# Fitting a nanobody to a DUF4279 protein

How can a binder cover a surface where oily and charged side chains sit side by side? Burying an aromatic ring can be favorable, but burying a charge without a partner is costly. This site, formed by strands and loops of a DUF4279 domain-containing protein from Amycolatopsis, presents both.

Target sequence: MGEIDYRTQGSWAKVSLRVPLGALSLEQVERIVGRPTDLDGRGRPSDHWWIVDFYGKEGESLERQLDLLAEMICTYREGLIEVGRQADGINVFIGWEPRRGQDSVGFDANLISSLAEIGGRIILDIMTDDCDHDCESIS

Starting nanobody: QVQLVESGGGLVQAGDSLRLSCAASGRTFKLVDMGWFRQAPGKERERVASIDIGGGYTDYADSVKGRFTISRDNAKRTLYLQMNTLKPEDTAVYYCAAEDFWDDFYWGQGTQVTVSS

The two are predicted to dock like this:
């Protein structure tokens, strides 16, 4: 009863940096980058990723999570460049349910440059209300 | 809570095709990674295929590459596995699995696939 179920709060964002496994094992990515995965995916559909999660325990804002991402890329720059050469890509997954009406997100030049350097790309997955167009017509 | 229900299993001959479906129901939360796992008698459960939320990254066990195709329809909240050129060694219970954005993890109850020679 004491925890807030953030899945029901409406607006939210979750940013992660992900490296697909295959060409490199989990252990190899962890060694090259110098950082353990935040989620051990064994026995899960996510068992093909090394993952860094920026949402945190406090539920950081989208903007703060992007700042943390930029800081992380800076901290592990050499390892991420090397992984970018060897792995099948580096991805920033952003799941985002924006505020109703109008919302926005900005990507500053430092983040864009950092992603380009490590060979990273952004996959932005925007969640809208389930009642696309008209909820009354769904039956 | 999310429920996953598999369908499409059955008994087929070697060389046949089957398509498995997995319907997600319950809460309206968006699922992130989804996948198919299988467990043959006396063996550990193993990953067969995985797919990310956008469908851009798929991964397959070596034993099924080129024969099986994973796909998803996010509007219908359904995961698919197209299994072509089935072999007796593909005989197993196939499980749908999913993770949400909050790292909660869900299994279906499984569907039997039996491939006779």
């Amino acid at each position: 009863m004491g925890e807030i179920d953030y899945r029901t709060q409406g607006s939210w964002a979750k940013v992660s940096l992900r490296v697909p496994l295959g060409a490199l094992s989990l252990e190899q990515v962890e060694r090259i980058v110098g950082r353990p995965t935040d989620l051990d995916g064994r026995g899960r559909p996510s068992d093909h990723w090394w993952i860094v999660d920026f949402y945190g325990k406090e539920g950081e804002s989208l903007e703060r999570q992007l700042d943390l991402l930029a800081e992380m890329i800076c901290t592990y720059r050499e390892g991420l460049i090397e992984v970018g050469r060897q792995a099948d890509g580096i991805n920033v997954f952003i799941g985002w349910e924006p505020r109703r009406g109008q919302d926005s997100v900005g990507f500053d030049a430092n983040l864009i440059s950092s992603l380009a350097e490590i060979g990273g790309r952004i996959i932005l997955d925007i969640m809208t209300d389930d009642c696309d167009h008209d909820c009354e017509s769904i039956s | 809570q999310v429920q996953l229900v598999e369908s499409g299993g059955g008994l087929v001959q070697a060389g046949d095709s089957l398509r498995l479906s997995c319907a997600a129901s319950g809460r309206t939360f968006k699922l992130v990674d989804m996948g198919w796992f299988r467990q043959a008698p006396g063996k550990e459960r193993e990953r067969v295929a995985s797919i990310d939320i956008g469908g851009g990254y798929t991964d397959y066990a070596d034993s099924v590459k080129g024969r099986f195709t994973i796909s998803r329809d996010n509007a219908k909240r359904t995961l698919y596995l197209q299994m072509n050129t089935l072999k007796p060694e593909d005989t197993a219970v196939y499980y749908c699995a999913a993770e949400d954005f909050w790292d909660d993890f869900y299994w279906g109850q499984g569907t039997q696939v039996t491939v006779s020679s």

Every structure and outcome here is a computed prediction, with no experiment behind it. Numbering runs sequentially along each chain and follows no antibody scheme. Each step makes its swaps in the binder, starting from the current lead, the best design so far.

## CDR1, CDR2 and the target's strands

Problem: What does swapping tyrosine 57 to asparagine in CDR2 do?

Solution: It is predicted to destabilize the complex. The tyrosine lies against target Pro20, Trp49 and Asn91, hydrogen-bonding to the last. The variant has no reliable pose, but a small amide probably cannot replace the ring's broad surface.

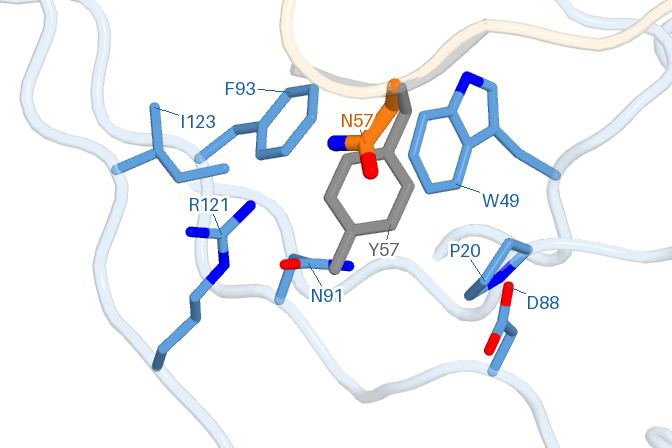
Tyrosine 57 to asparagine, overlaid on the earlier pose near target Pro20, Trp49 and Asn91, with the old side chain gray, the new orange and target residues blue. Only one of the repeated predictions is pictured each time, with dashes for its possible hydrogen bonds; the description keeps to bonds found in a majority of the models.

Problem: How does valine 32 to tryptophan in CDR1 fare?

Solution: Predicted stability is essentially unchanged, so the lead stays. Valine only grazes target Arg18, while tryptophan reaches Lys14, Arg18, Phe93 and Gly95. Binder Trp102 loses target Tyr6, which may offset the gain.

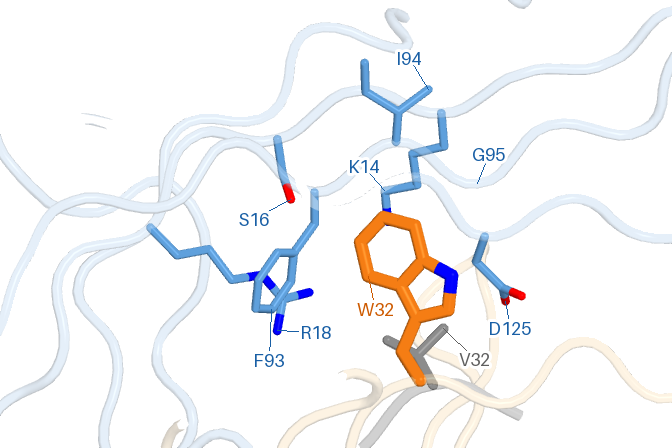
Valine 32 to tryptophan, with target Lys14, Arg18, Phe93 and Gly95.

Problem: What follows from tyrosine 57 to phenylalanine with phenylalanine 101 to tyrosine in CDR3?

Solution: The pair is predicted to stabilize the complex and is carried forward. Binder Phe57 keeps target Pro20 and Trp49, trading Asn91 for His48. Binder Tyr101 keeps target Trp12, Lys14 and Gly95, leaves Met127 and hydrogen-bonds to Asp125. That bond may help offset binder Asp103's lost salt bridge to target Lys14, though neither swap is isolated.

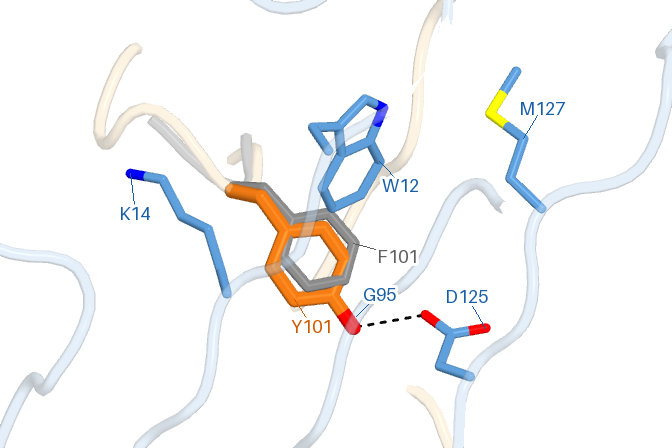
Phenylalanine 101 to tyrosine, with target Trp12, Lys14 and Asp125.

## CDR3 and its neighbors

Problem: What about threonine 28 to serine in CDR1 with aspartate 100 to tryptophan in CDR3?

Solution: Strong destabilization is predicted. The threonine only brushes target Met127, and neither the aspartate nor either replacement makes lasting contact. The pose shifts, and binder Val32 loses target Phe93 while binder Glu99 loses its salt bridge to target Arg44. Altered loop shape may be responsible.

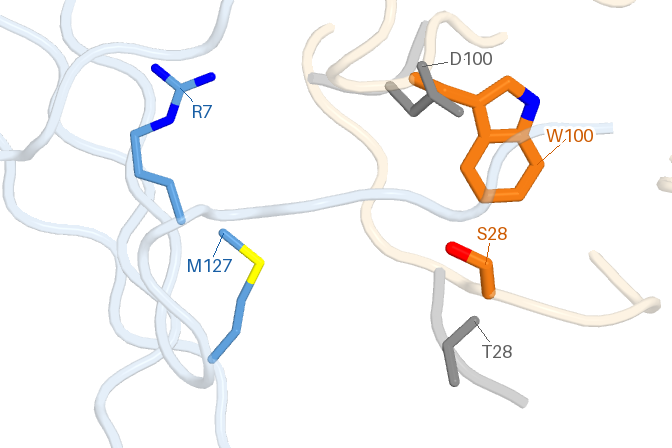
Threonine 28 to serine and aspartate 100 to tryptophan, with target Arg7 and Met127.

Problem: How do tryptophan 102 to lysine and tyrosine 106 to isoleucine, both in CDR3, fare?

Solution: They are predicted to destabilize the complex severely, leaving no trustworthy pose. The tryptophan rests against target Tyr6, Arg7, Trp12 and Lys14, where lysine would plausibly remove aromatic surface and crowd positive charges together. Binder Tyr106 has no stable contact, but its swap could also contribute.

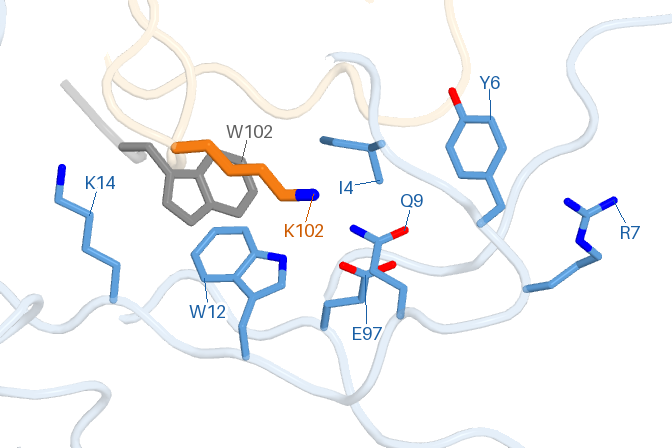
Tryptophan 102 to lysine, with target Tyr6, Arg7, Trp12 and Lys14.

Problem: What results from aspartate 33 to isoleucine in CDR1 with phenylalanine 105 to tyrosine in CDR3?

Solution: These swaps are predicted to stabilize the complex, and both join the lead. Position 33 gives up a salt bridge to target Arg18 and a hydrogen bond to Trp49, instead nestling against Pro45, Ser46 and Trp49. A nonpolar side chain may be easier to bury there. Either ring at 105 meets target Arg44, and the credit cannot be divided.

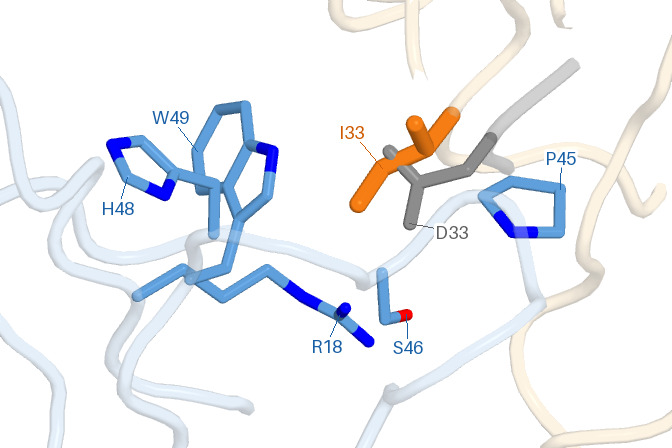
Aspartate 33 to isoleucine, with target Arg18, Pro45, Ser46 and Trp49.

Problem: What does tryptophan 102 to serine do?

Solution: The prediction is a less stable complex. Tryptophan covers target Tyr6, Trp12 and Lys14, whereas serine scarcely reaches Lys14. This lone swap suggests that the large ring supplies useful packing.

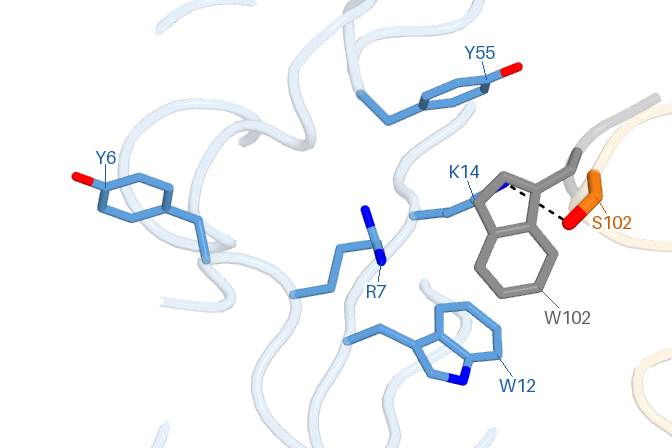
Tryptophan 102 to serine, with target Tyr6, Trp12 and Lys14.

Problem: What happens with valine 32 to isoleucine and tyrosine 101 to phenylalanine?

Solution: Together they are predicted to destabilize the complex. Position 32 keeps target Arg18 but loses Phe93. Position 101 loses target Trp12 and, lacking a hydroxyl, the hydrogen bond to Asp125. Either loss could matter, even though binder Asp103 regains its salt bridge to target Lys14.

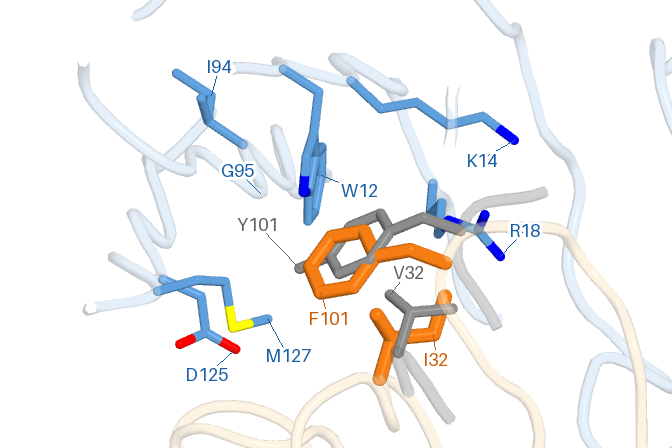
Tyrosine 101 to phenylalanine and valine 32 to isoleucine, with target Trp12, Arg18 and Asp125.

Problem: How does arginine 27 to isoleucine in CDR1 combine with tryptophan 102 to phenylalanine?

Solution: A large loss of stability is predicted. Neither residue at 27 holds a contact. The smaller ring at 102 leaves target Tyr6, Trp12 and Lys14 for Tyr55, and binder Val32 loses target Arg18 and Phe93. Aromatic character alone may be insufficient at 102, though the other swap clouds that inference.

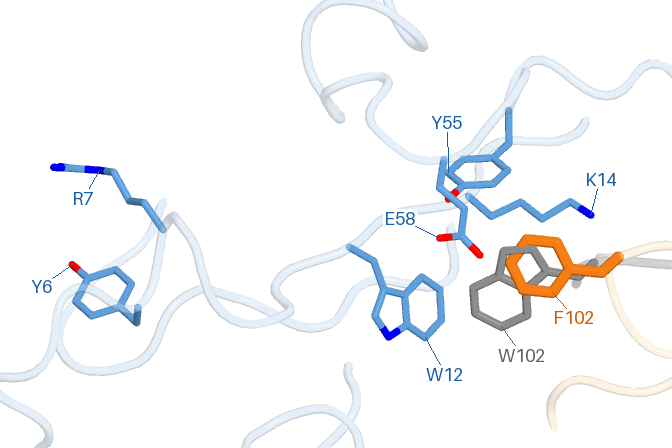
Tryptophan 102 to phenylalanine, with target Tyr6, Trp12 and Tyr55.

Problem: What does aspartate 103 to tryptophan in CDR3 do?

Solution: It is predicted to leave stability about the same, and is not kept. The aspartate touches target Leu39 and sits near the like-charged Asp53. Tryptophan keeps a backbone hydrogen bond to target Arg44, adds Ile51 and hydrogen-bonds to Asp53. These contacts do not explain the flat result.

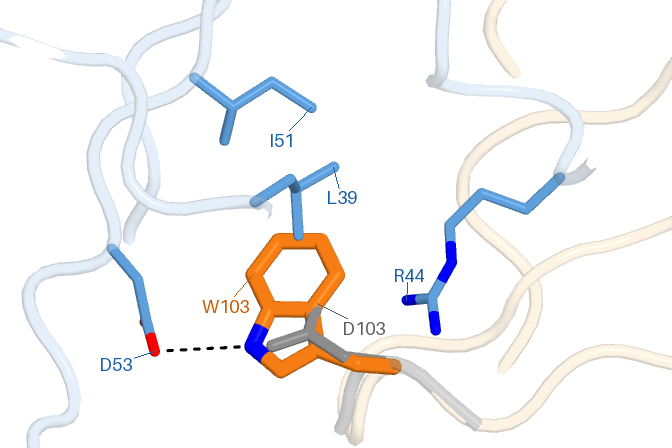
Aspartate 103 to tryptophan, with target Leu39, Ile51 and Asp53.

Problem: What about serine 50 to threonine in CDR2 with tyrosine 101 to lysine?

Solution: The pair is predicted to destabilize the complex greatly, with no dependable pose. The serine lightly touches target Pro45 and Trp49. The tyrosine spans target Trp12, Lys14, Gly95 and Met127 and bonds to Asp125. Losing that ring and adding a positive charge near Lys14 may hurt, as may threonine's extra methyl.

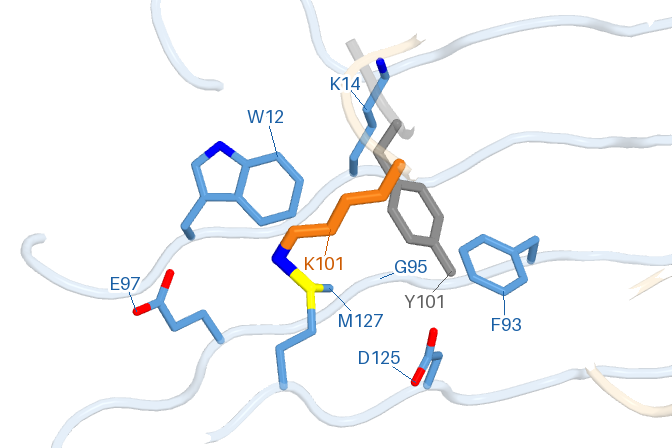
Tyrosine 101 to lysine, with target Trp12, Lys14 and Asp125.

## Across the three binding loops

Problem: How does glycine 55 to serine in CDR2 fare?

Solution: Predicted to stabilize the complex, this swap enters the lead. Glycine makes no lasting contact, while serine reaches target Ile123, and binder Asp52 gains target Trp49. Serine may both add surface and restrain a flexible loop.

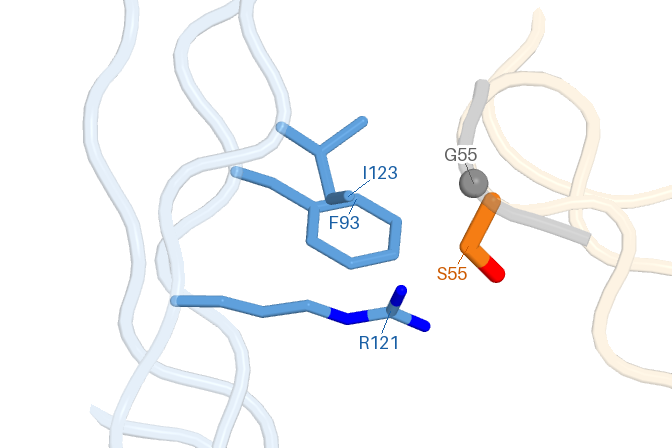
Glycine 55 to serine, with target Phe93, Arg121 and Ile123.

Problem: What follows from valine 32 to tryptophan with phenylalanine 57 to asparagine?

Solution: Destabilization is predicted. The pose moves, and position 32 exchanges target Phe93 for Arg18, Ser46 and Ile51. Position 57 trades target Pro20 and Asp88 for a hydrogen bond to the Leu21 backbone. As in the first step, losing the ring is a plausible cause.

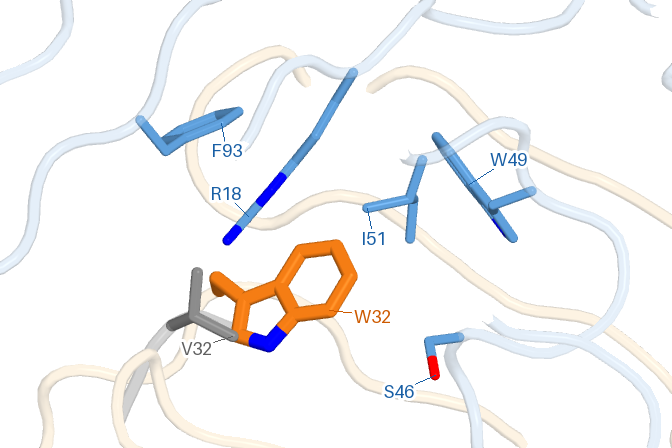
Valine 32 to tryptophan, with target Arg18, Ser46, Ile51 and Phe93.

Problem: What about valine 32 to tryptophan with aspartate 103 to histidine?

Solution: This combination is predicted to stabilize the complex and becomes the current lead. Histidine keeps target Leu39 and the backbone bond to Arg44, adds Ile51 and replaces repulsion from Asp53 with a hydrogen bond. Binder Trp32 loses target Phe93 and only skims Arg18.

The pose also shifts, bringing binder Arg27 into a salt bridge with target Glu97 and binder Thr28 against target Trp12. Tryptophan at 103 made similar contacts without benefit, so the gain may depend on this rearrangement.

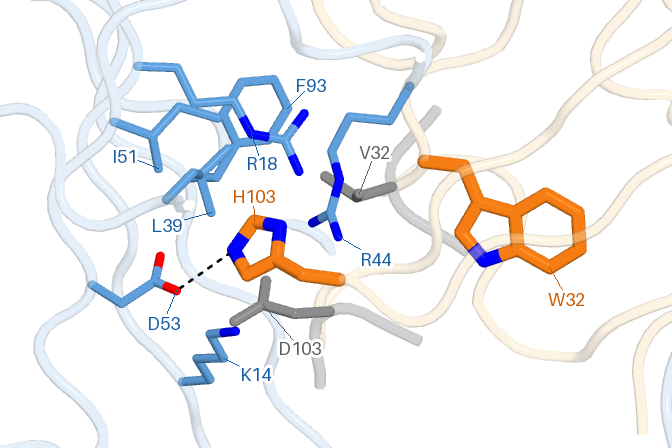
Aspartate 103 to histidine and valine 32 to tryptophan, with target Arg18, Ile51 and Asp53.

Problem: How do isoleucine 33 to tyrosine and aspartate 59 to serine in CDR2 fare?

Solution: They are predicted to destabilize the complex, so the lead stands. Position 33 loses target Arg18 and Trp49 while gaining hydrogen bonds to His48 and the Pro45 backbone. Position 59 loses target His48 and Trp49. The pose shifts and the recent contacts of binder Arg27 and Thr28 vanish, perhaps because tyrosine is too bulky.

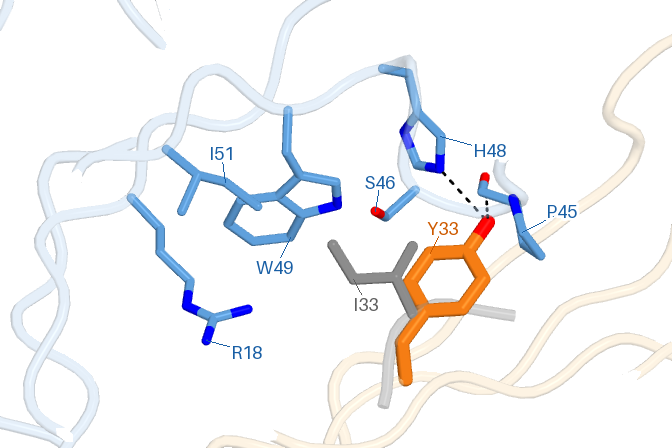
Isoleucine 33 to tyrosine, with target Pro45, His48 and Trp49.

## What this target wants

The best design comes from step 14 and carries Trp32, Ile33, Ser55, Phe57, Tyr101, His103 and Tyr105. Its interface is modelled confidently, and its complex is predicted to be far more stable than the starting one.

Final nanobody: QVQLVESGGGLVQAGDSLRLSCAASGRTFKLWIMGWFRQAPGKERERVASIDIGSGFTDYADSVKGRFTISRDNAKRTLYLQMNTLKPEDTAVYYCAAEDYWHDYYWGQGTQVTVSS

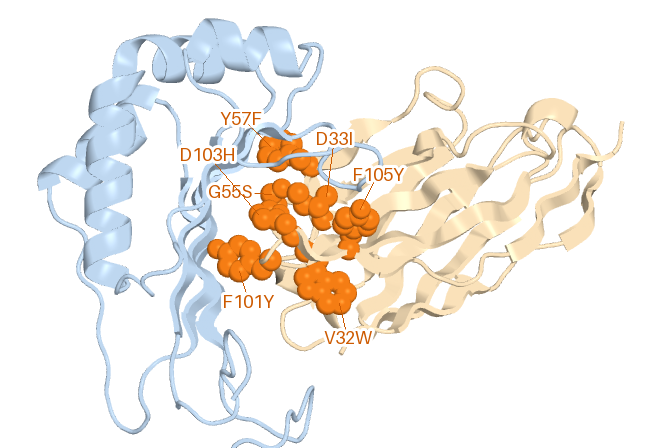
The final complex, with the target pale blue, the binder pale orange and changed side chains as orange spheres.

The predictions favor an aromatic CDR3 tip: binder Tyr101 across target Trp12, Lys14 and Gly95, and binder Trp102 against target Tyr6 and Trp12. They also favor a ring at 57 beside target Pro20 and serine at 55. Paired swaps suggest, less firmly, a compact nonpolar residue at 33 and histidine at 103 facing target Asp53, alongside tryptophan at 32. Binder Phe37, Ala97 and Glu99, never varied, hold the target loop around Arg44 and Pro45.

The predictions argue against asparagine at 57, smaller residues at 102 and, from paired swaps, lysine at 101 or 102. Even positions with little direct contact, such as 28 and 100, deserve caution, since changing them can shift the whole modelled interface.